Scientist: The target is the plasmid mobilization relaxosome protein MobC, from Bacteria.
Target sequence: MESMGKEPFRVRDRQLKIWVTDYEYKLIQERMKISGSATLREFMLDAATNGFLINVDYSDIKALAYEINKIGNNINQIAHKINSEGLVYKSQIEDVQEDINMIWKLLRSKFYQIP
Starting binder design: HKSIIEVLAPPLSKASRLLKELKKAAGDKEKAKSILKKIRKRARAIALYLKGLNGDEEAAKRFRAIIKELE

The two are predicted to dock like this:
Amino acid sequence: MESMGKEPFRVRDRQLKIWVTDYEYKLIQERMKISGSATLREFMLDAATNGFLINVDYSDIKALAYEINKIGNNINQIAHKINSEGLVYKSQIEDVQEDINMIWKLLRSKFYQIP
Amino acid sequence: HKSIIEVLAPPLSKASRLLKELKKAAGDKEKAKSILKKIRKRARAIALYLKGLNGDEEAAKRFRAIIKELE
């Protein structure tokens, strides 16, 4: 029976395995490049153990995306009005400004005040 | 490692200034279209940035390209 007991002790002696899609793999690789991590192991351990996403809440990202989507819709409406009538209504401009103001409120309340 | 506010503040600030210009140009169809195009480009960049944060690498690439053009 093999029990030589001479094998070097591994500092990391537990293995984690995950299956990922091609899309997930590409995302992981790009995040690794952005973070400056030299290896996949380093990146994954740092992300999992240090919790470095402190400044971003997924729900807050969704709120920002919602406001940007409203701006996009309002811009499209303005474009159609210009093309069809040659006019821009003040209320349409104000709607876009209000959406931008809401984005500023979200940024100041959720992201700027983290010490 | 720029924060979300550091990344988004420049395009948001410019969009607000462009809205003021659009208001002044409301009677000039071609100028209004030009200004609106600039506003749309910044809104698009912000949307791409947020998609990139949610894992869309193609969107992240496009955001970086657009921001570089806007410099």
Every structure and every binding outcome discussed here is computed, not measured in a laboratory.

Scientist: Take L19I + L50V + G55I. Does this design bind the target more tightly or more loosely than the parent, which is the starting design?

Colleague: More loosely, by prediction, so the parent stays as it is. In the parent, the binder's Leu19, on helix 1, packs against the target's Ile93, Val96 and Gln97. The binder's Leu50, on helix 2, rests on the target's Leu64 and Ala65, while Gly55, in the loop after that helix, has no steady contact. The variant can't be placed reliably on the target, so there are no new contacts to compare. Valine is smaller than leucine and may fill position 50 less well, but the three edits came together and none can be singled out.

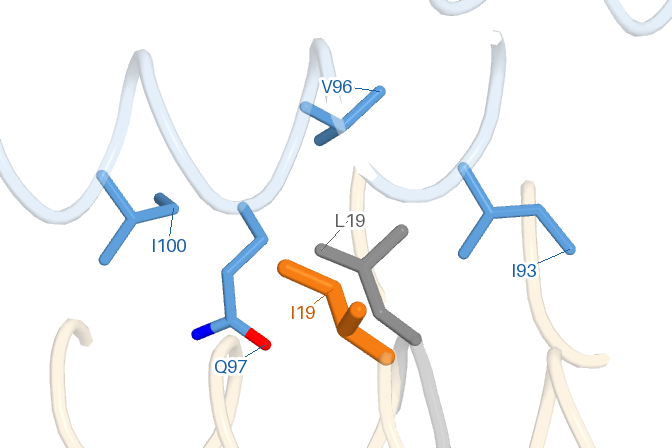
Close-up of L19I, with the old side chain in gray, the new one in orange and the target's Ile93, Val96, Gln97 and Ile100 in blue. Only one of the repeated predictions is pictured each time, with dashes for its possible hydrogen bonds; the text goes by what most predictions agree on, which may be fewer bonds.

Scientist: Following S13Y + L19Y + I39V, how does the binder compare with the parent?

Colleague: It is predicted to bind far worse, and the parent is kept. Ser13, on helix 1, only grazes the target's Trp104. Leu19 has the contacts I described, and Ile39, on helix 2, packs on the target's Ile75. The model gives no trustworthy placement for this variant either. One possible reason is that tyrosine is bulkier than leucine and carries a polar hydroxyl, which may suit the surroundings of Ile93 and Val96 poorly. The data can't separate that from the other two edits.

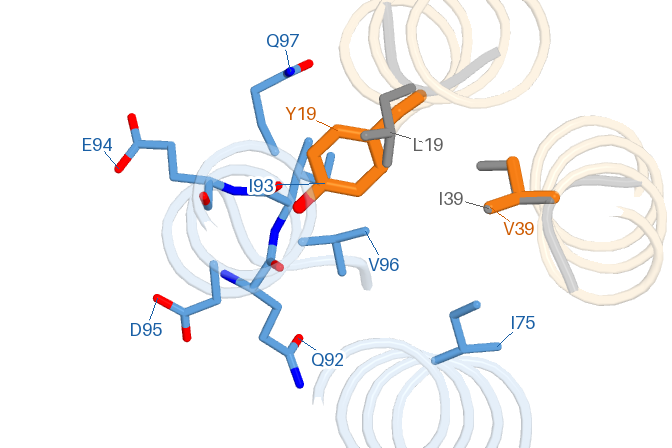
Close-up of L19Y and I39V, laid onto the parent's pose, near the target's Ile75, Ile93, Val96 and Gln97.

Scientist: Does L22F + L50D bind the target less or more avidly than the parent?

Colleague: Far less avidly, according to the prediction; the parent doesn't change. Leu22, on helix 1, packs on the target's Ile93, and Leu50 sits against Leu64 and Ala65. The variant's position on the target is too uncertain to read contacts from. Aspartate puts a negative charge where the target offers nonpolar side chains, which probably hurts, though L22F may contribute as well.

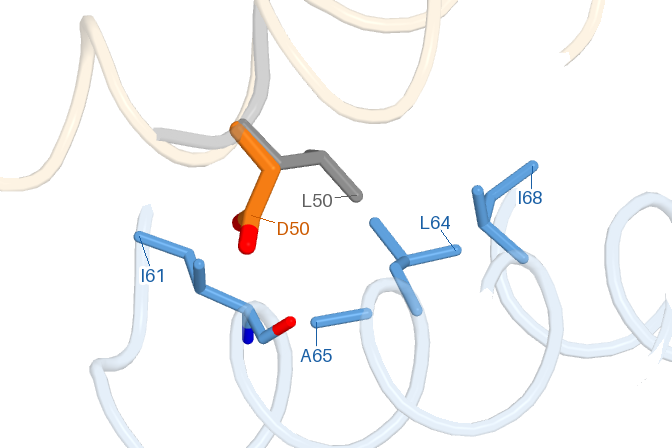
Close-up of L50D, laid onto the parent's pose, near the target's Ile61, Leu64, Ala65 and Ile68.

Scientist: Is binding better after L19Y + L36T + A43I, or not?

Colleague: Not; it is predicted to be worse, and the parent stands. Besides Leu19, this design alters two helix 2 positions. Leu36 packs on the target's Ile75, Ile78 and Ala79, and Ala43 lightly touches Ile68, Ile71 and Ile75. Again, the model is unsure where the variant sits. Threonine is smaller and more polar than leucine, so it may be a weaker partner for those isoleucines, but the blame can't be divided among the three edits.

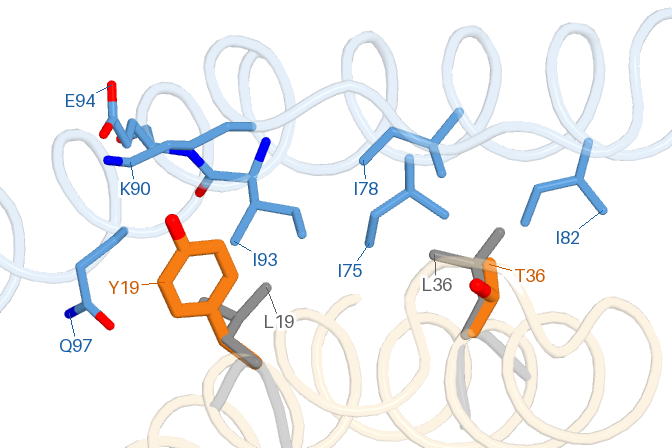
Close-up of L19Y and L36T, laid onto the parent's pose, near the target's Ile75, Ile78, Ile93 and Gln97.

Scientist: Does I39N + L50S bind more tightly or more loosely than the parent?

Colleague: Much more loosely, by prediction, so nothing is carried forward. Ile39 packs on the target's Ile75, and Leu50 on Leu64 and Ala65. Both replacements are polar, and both contacts they inherit are nonpolar, which is a likely reason for the drop. With no dependable pose for the variant, that remains an inference, and it doesn't say which edit costs more.

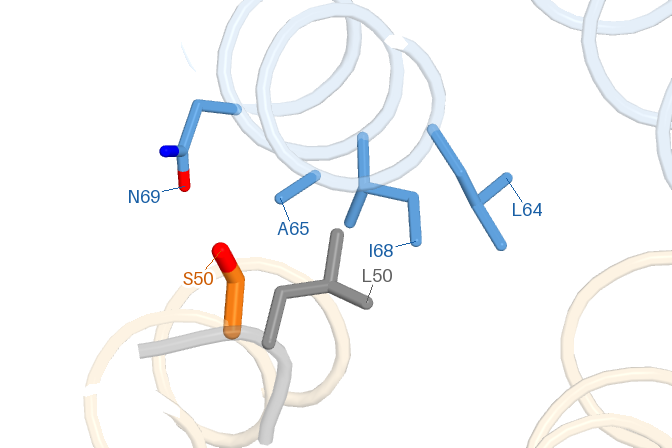
Close-up of L50S near the target's Leu64, Ala65, Ile68 and Asn69.

Scientist: Following S16T + L22V + L36I, how does the binder compare with the parent?

Colleague: It is expected to bind far worse, and the parent remains. Ser16, on helix 1, just brushes the target's Gln97 and Ile100. Leu22 packs on Ile93, and Leu36 on Ile75, Ile78 and Ala79.

Scientist: These are mild substitutions. Why so large a loss?

Colleague: The contacts don't explain it, because the variant isn't placed with any confidence. Valine is smaller than leucine and may fill the space beside Ile93 less well, but that is only a guess with three edits in play.

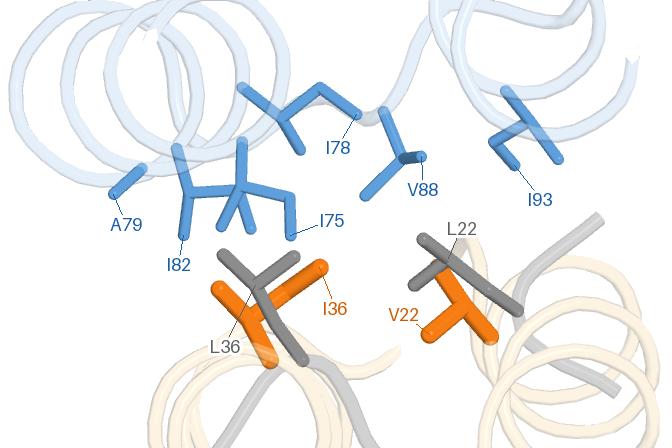
Close-up of L22V and L36I near the target's Ile75, Ile78, Ala79 and Ile93.

Scientist: Does L8F + S13E + D56N bind the target less or more avidly than the parent?

Colleague: Less avidly, the model predicts, and the parent is retained. Leu8, on helix 1, packs on the target's Leu107. Ser13 skims Trp104, and Asp56, in the loop after helix 2, has no steady contact. No clear pose emerges for the variant. Glutamate may be a poor neighbor for Trp104 because it brings a charge to a large aromatic side chain. L8F could equally be responsible.

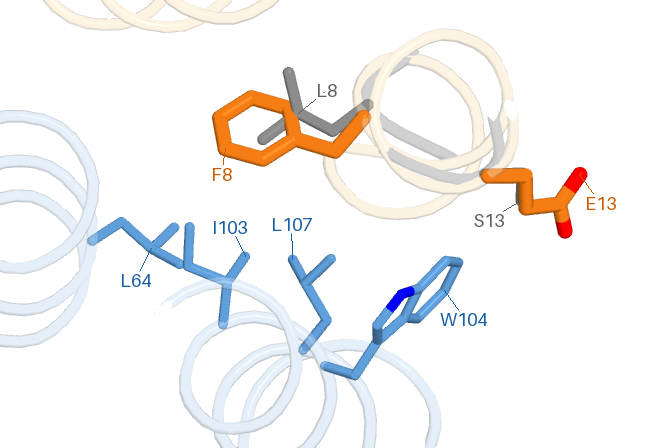
Close-up of L8F and S13E, laid onto the parent's pose, near the target's Ile103, Trp104 and Leu107.

Scientist: Is binding better after L12Q + K23R + R40H, or not?

Colleague: Not; it is predicted to be far worse, so the parent is still the starting design. Leu12, on helix 1, packs on the target's Ile103 and Trp104. Lys23, near the end of that helix, lies against Ile93, and Arg40, on helix 2, against Ile75. The variant can't be docked convincingly. L12Q is a plausible contributor, since it swaps a nonpolar side chain for a polar one beside Ile103 and Trp104, but no single edit is isolated.

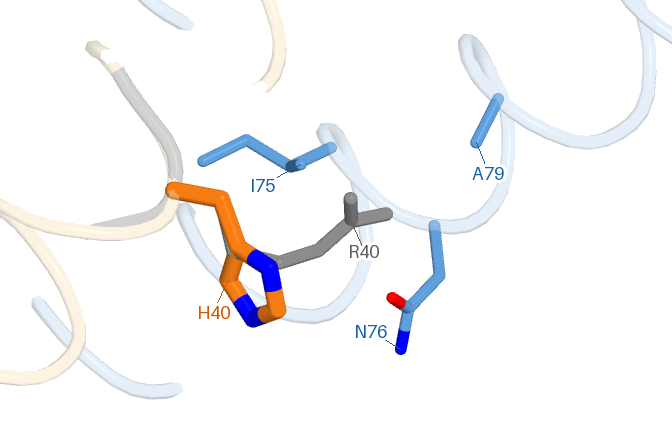
Close-up of R40H, laid onto the parent's pose, near the target's Ile75, Asn76 and Ala79.

Scientist: Does I5M + A43I + N54M bind more tightly or more loosely than the parent?

Colleague: Far more tightly, by prediction, and this design becomes the new parent. On helix 1, Ile5 packs on the target's Leu107 and Tyr112; Met5 keeps both and adds Arg108. On helix 2, Ala43 only grazed its neighbors, whereas Ile43 packs on Ile71 and Ile75. At the end of that helix, Asn54 sat on Tyr58, and Met54 packs on Lys62 and Ala65 instead. The whole pose shifts, and the binder's Leu22, Leu50 and Leu53 pick up the target's Val88, Ile68 and Ile61 respectively. The likely reason is more nonpolar surface at the interface, with the credit shared among the three edits.

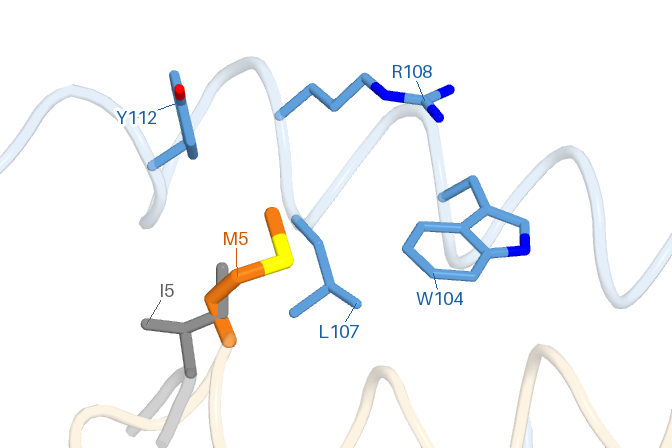
Close-up of I5M near the target's Trp104, Leu107, Arg108 and Tyr112.

Scientist: Following M5L + S13A + K23Q, how does the binder compare with this new parent?

Colleague: It is predicted to bind comparably, so the parent is kept. Leu5 gives up the target's Arg108 and Tyr112 but holds Leu107 and gains Trp104. Ala13 touches Trp104 as lightly as Ser13 did. Gln23 stays on Ile93 and loses Lys90. The pose moves again, and two contacts disappear: Leu50 with Ile68, and Glu57 with Tyr58. Leucine and methionine are both nonpolar, which may be why position 5 seems to accept either.

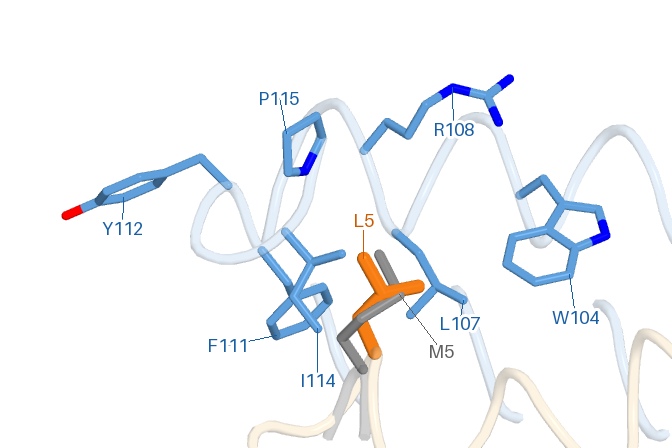
Close-up of M5L near the target's Trp104, Leu107, Arg108 and Tyr112.

Scientist: Does A15I + L36V bind the target less or more avidly than the parent?

Colleague: More avidly, the prediction says, and both edits are carried forward. Ala15, on helix 1, barely reached the target's Ile100, while Ile15 packs on it. Val36 keeps only Ala79 of the three residues Leu36 touched. Elsewhere, Lys23 now packs on Glu94 and hydrogen-bonds to Gln97, and Ile43 reaches Gly72. Isoleucine's larger nonpolar side chain probably helps at position 15, though L36V came with it and its share is unknown.

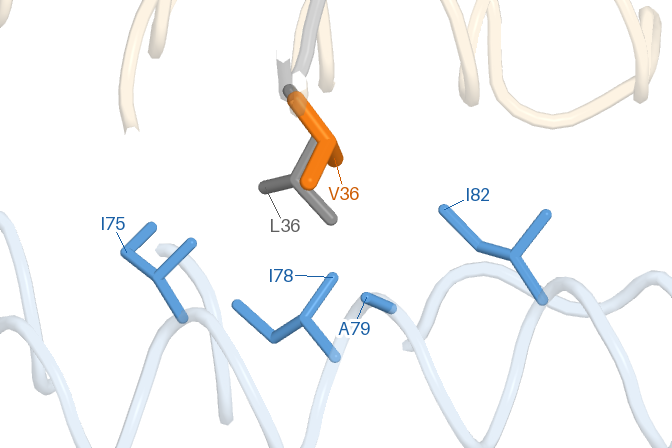
Close-up of L36V, with the old binder laid onto the new pose, near the target's Ile75, Ile78, Ala79 and Ile82.

Scientist: Is binding better after I15M + A47Q + A65E, or not?

Colleague: Better, by prediction, and this design is the new parent. Met15 packs on the target's Ile100, just as Ile15 did. On helix 2, Ala47 hardly met Ile68; Gln47 packs on it and also hydrogen-bonds to Asn69. Position 65, on helix 3, has no steady contact before or after.

Scientist: Does anything else move?

Colleague: Yes. Ile43 gains Ile68, Leu50 trades Ile68 for Ile61, and Met54 regains Tyr58. Ile4 loses Ile61, and Glu57 loses Tyr58. Glutamine's ability to pair with polar Asn69 is a reasonable explanation, but the edits weren't separated.

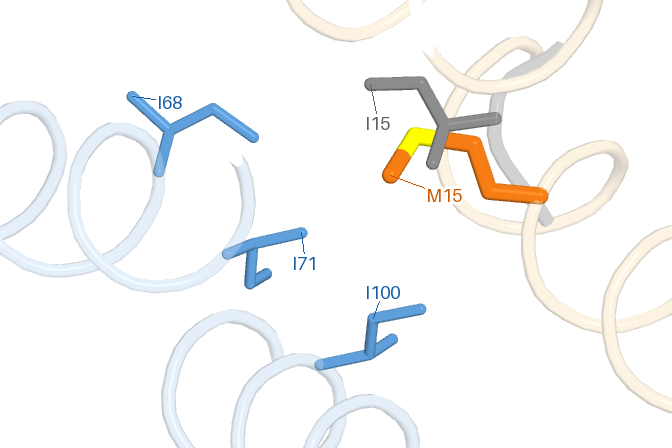
Close-up of I15M near the target's Ile68, Ile71 and Ile100.

Scientist: Does K33R + I43M bind more tightly or more loosely than the parent?

Colleague: More loosely, by prediction, so the parent stays. On helix 2, Arg33 still packs on the target's Ile82, as Lys33 did, and adds a hydrogen bond to Asn83. Met43 keeps Ile71, Gly72 and Ile75 but loses Ile68. That lost nonpolar contact may outweigh the added hydrogen bond, though the two edits were only tried together.

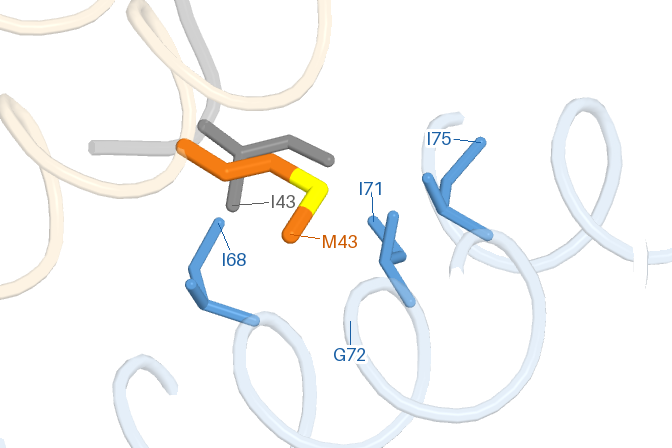
Close-up of I43M near the target's Ile68, Ile71, Gly72 and Ile75.

Scientist: Following M15I + K23E + V36I, how does the binder compare with the parent?

Colleague: It is expected to bind about equally well, and the parent is unchanged. Ile15 still packs on the target's Ile100. Lys23 had a salt bridge with Glu94 and a hydrogen bond to Gln97. Glu23, with the opposite charge, has neither, and packs on Lys90 and Ile93. Ile36 swaps Ala79 for Ile75 and Ile82. Ser16 gains hydrogen bonds to Gln97 from both its backbone and its side chain, and Leu22 gains Val88. Meanwhile, Lys33 loses Ile82 and Arg40 loses Ile75. Gains and losses may simply offset each other.

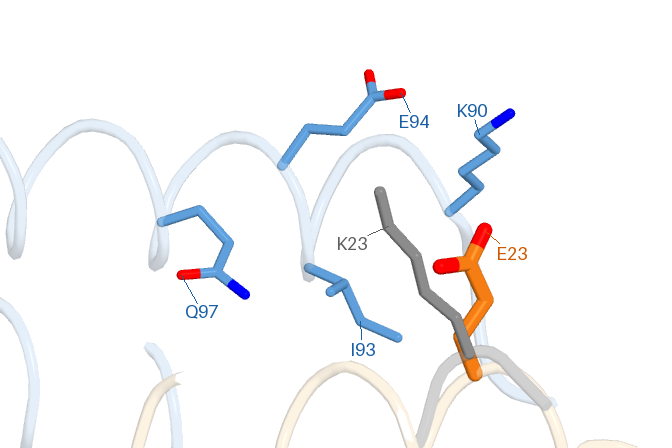
Close-up of K23E near the target's Lys90, Ile93, Glu94 and Gln97.

Scientist: Does A32P + I43T + E57L bind the target less or more avidly than the parent?

Colleague: About equally avidly, the model predicts, so the parent is kept. Pro32, on helix 2, packs on the target's Ile82, as Ala32 did. Thr43 retains Ile68 but gives up Ile71, Gly72 and Ile75. Glu57, at helix 3, sits near the target's Glu30, a like charge; Leu57 removes that and packs on Arg31. Relief from the repulsion may compensate for what Thr43 loses, but the contacts can't settle it.

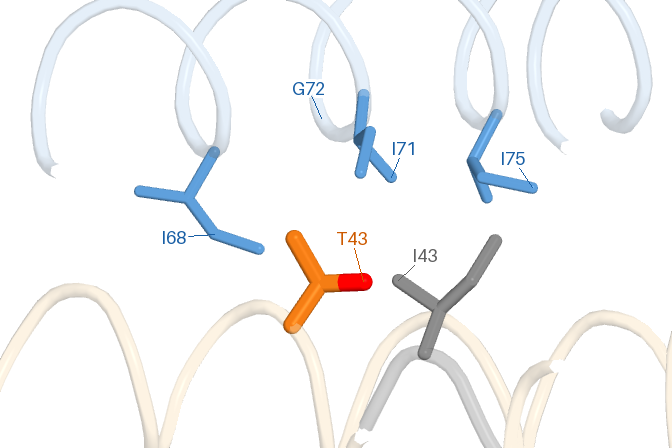
Close-up of I43T near the target's Ile68, Ile71, Gly72 and Ile75.

Scientist: Is binding better after I39M + Q47L + M54W, or not?

Colleague: Not; it is predicted to be far worse, and the parent stands. Met39 still packs on the target's Ile75. Leu47 stays on Ile68 but, being nonpolar, can't replace the side-chain hydrogen bond to Asn69. Trp54 holds Tyr58 and Ile61 and drops Lys62. The pose shifts too: Leu22 gains Ile78 and Val88, but Met15 loses Ile100, and Lys23 loses both its salt bridge with Glu94 and its hydrogen bond to Gln97. Those combined losses fit the poor prediction, without showing which edit causes them.

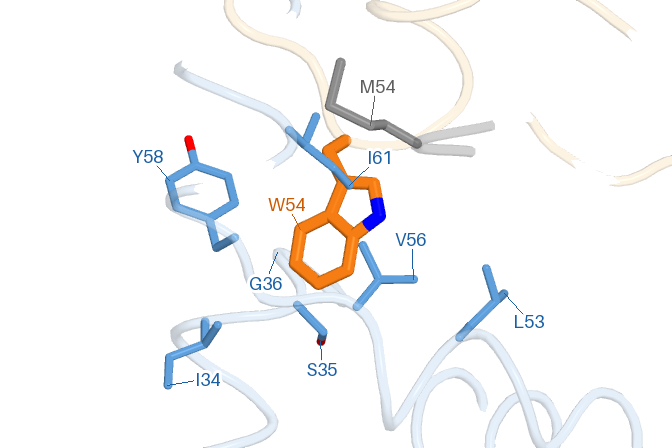
Close-up of M54W near the target's Ile34, Val56, Tyr58 and Ile61.

Scientist: Does L19Y + L22S + L50Y bind more tightly or more loosely than the parent?

Colleague: Far more loosely, by prediction, and the parent is kept. Leu19 packs on the target's Ile93, Val96 and Gln97, Leu22 on Ile93, and Leu50 on Ile61, Leu64 and Ala65. The model finds no reliable pose once all three are replaced. Each edit brings a polar group to a mostly nonpolar contact, which is a likely reason, though not one that ranks the three.

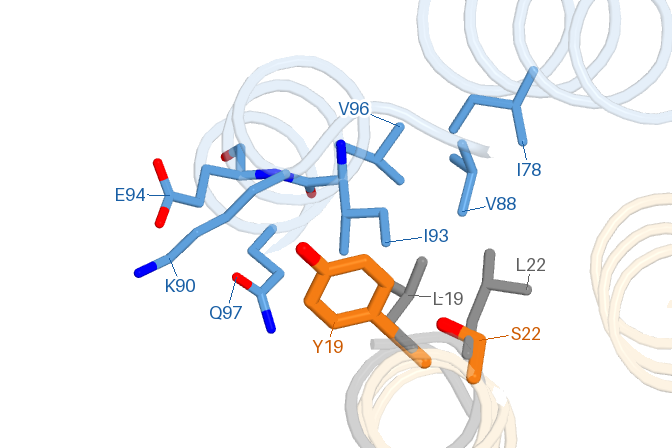
Close-up of L19Y and L22S, laid onto the parent's pose, near the target's Ile78, Ile93, Val96 and Gln97.

Scientist: So which design is best overall?

Colleague: The one made by I15M + A47Q + A65E, which is predicted to bind far better than the start. Relative to the start, it carries I5M + A15M + L36V + A43I + A47Q + N54M + A65E.
Final design: HKSIMEVLAPPLSKMSRLLKELKKAAGDKEKAKSIVKKIRKRIRAIQLYLKGLMGDEEAAKRFREIIKELE

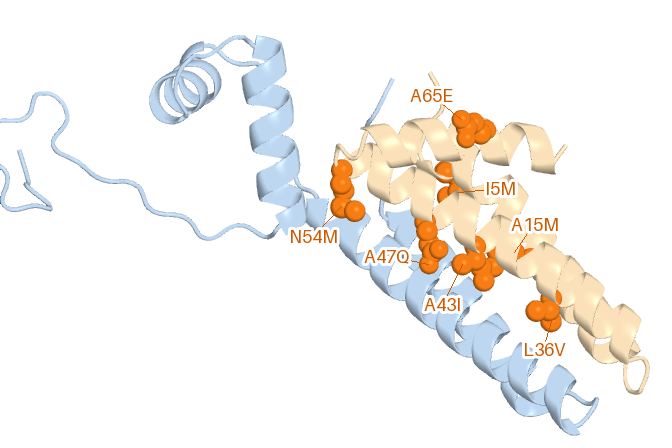
The whole final complex, with the target in pale blue, the binder in pale orange and the side chains that differ from the start as orange spheres.

Scientist: What does this target want from a binder?

Colleague: The predictions favor two helices that present nonpolar side chains to the target's largely nonpolar helical surface. Leucine looks best at binder positions 19, 22 and 50: every replacement tried there came in a design predicted to be worse, though always alongside other edits. Leu8, Leu12 and Ile39 also look worth keeping, on thinner evidence.

Position 5 seems to accept methionine or leucine. Position 15 favors a larger nonpolar side chain, isoleucine or methionine, over alanine. Position 36 appears to tolerate valine or isoleucine in the improved designs. Isoleucine at 43 and methionine at 54 belong to the best design, but threonine at 43 came in a design that held level, so that preference is soft.

Scientist: And polar groups?

Colleague: They seem useful where the target offers a polar partner, as Gln47 does with the target's Asn69. Lys23 can pair with Glu94, yet designs with glutamine or glutamate there were predicted to do about as well, so that salt bridge looks optional. What to avoid is polar or charged side chains at the nonpolar contacts, particularly positions 12, 19, 39 and 50, and tryptophan at 54 is doubtful. Since the edits were tested in groups, these are leanings of the predictions, not settled rules.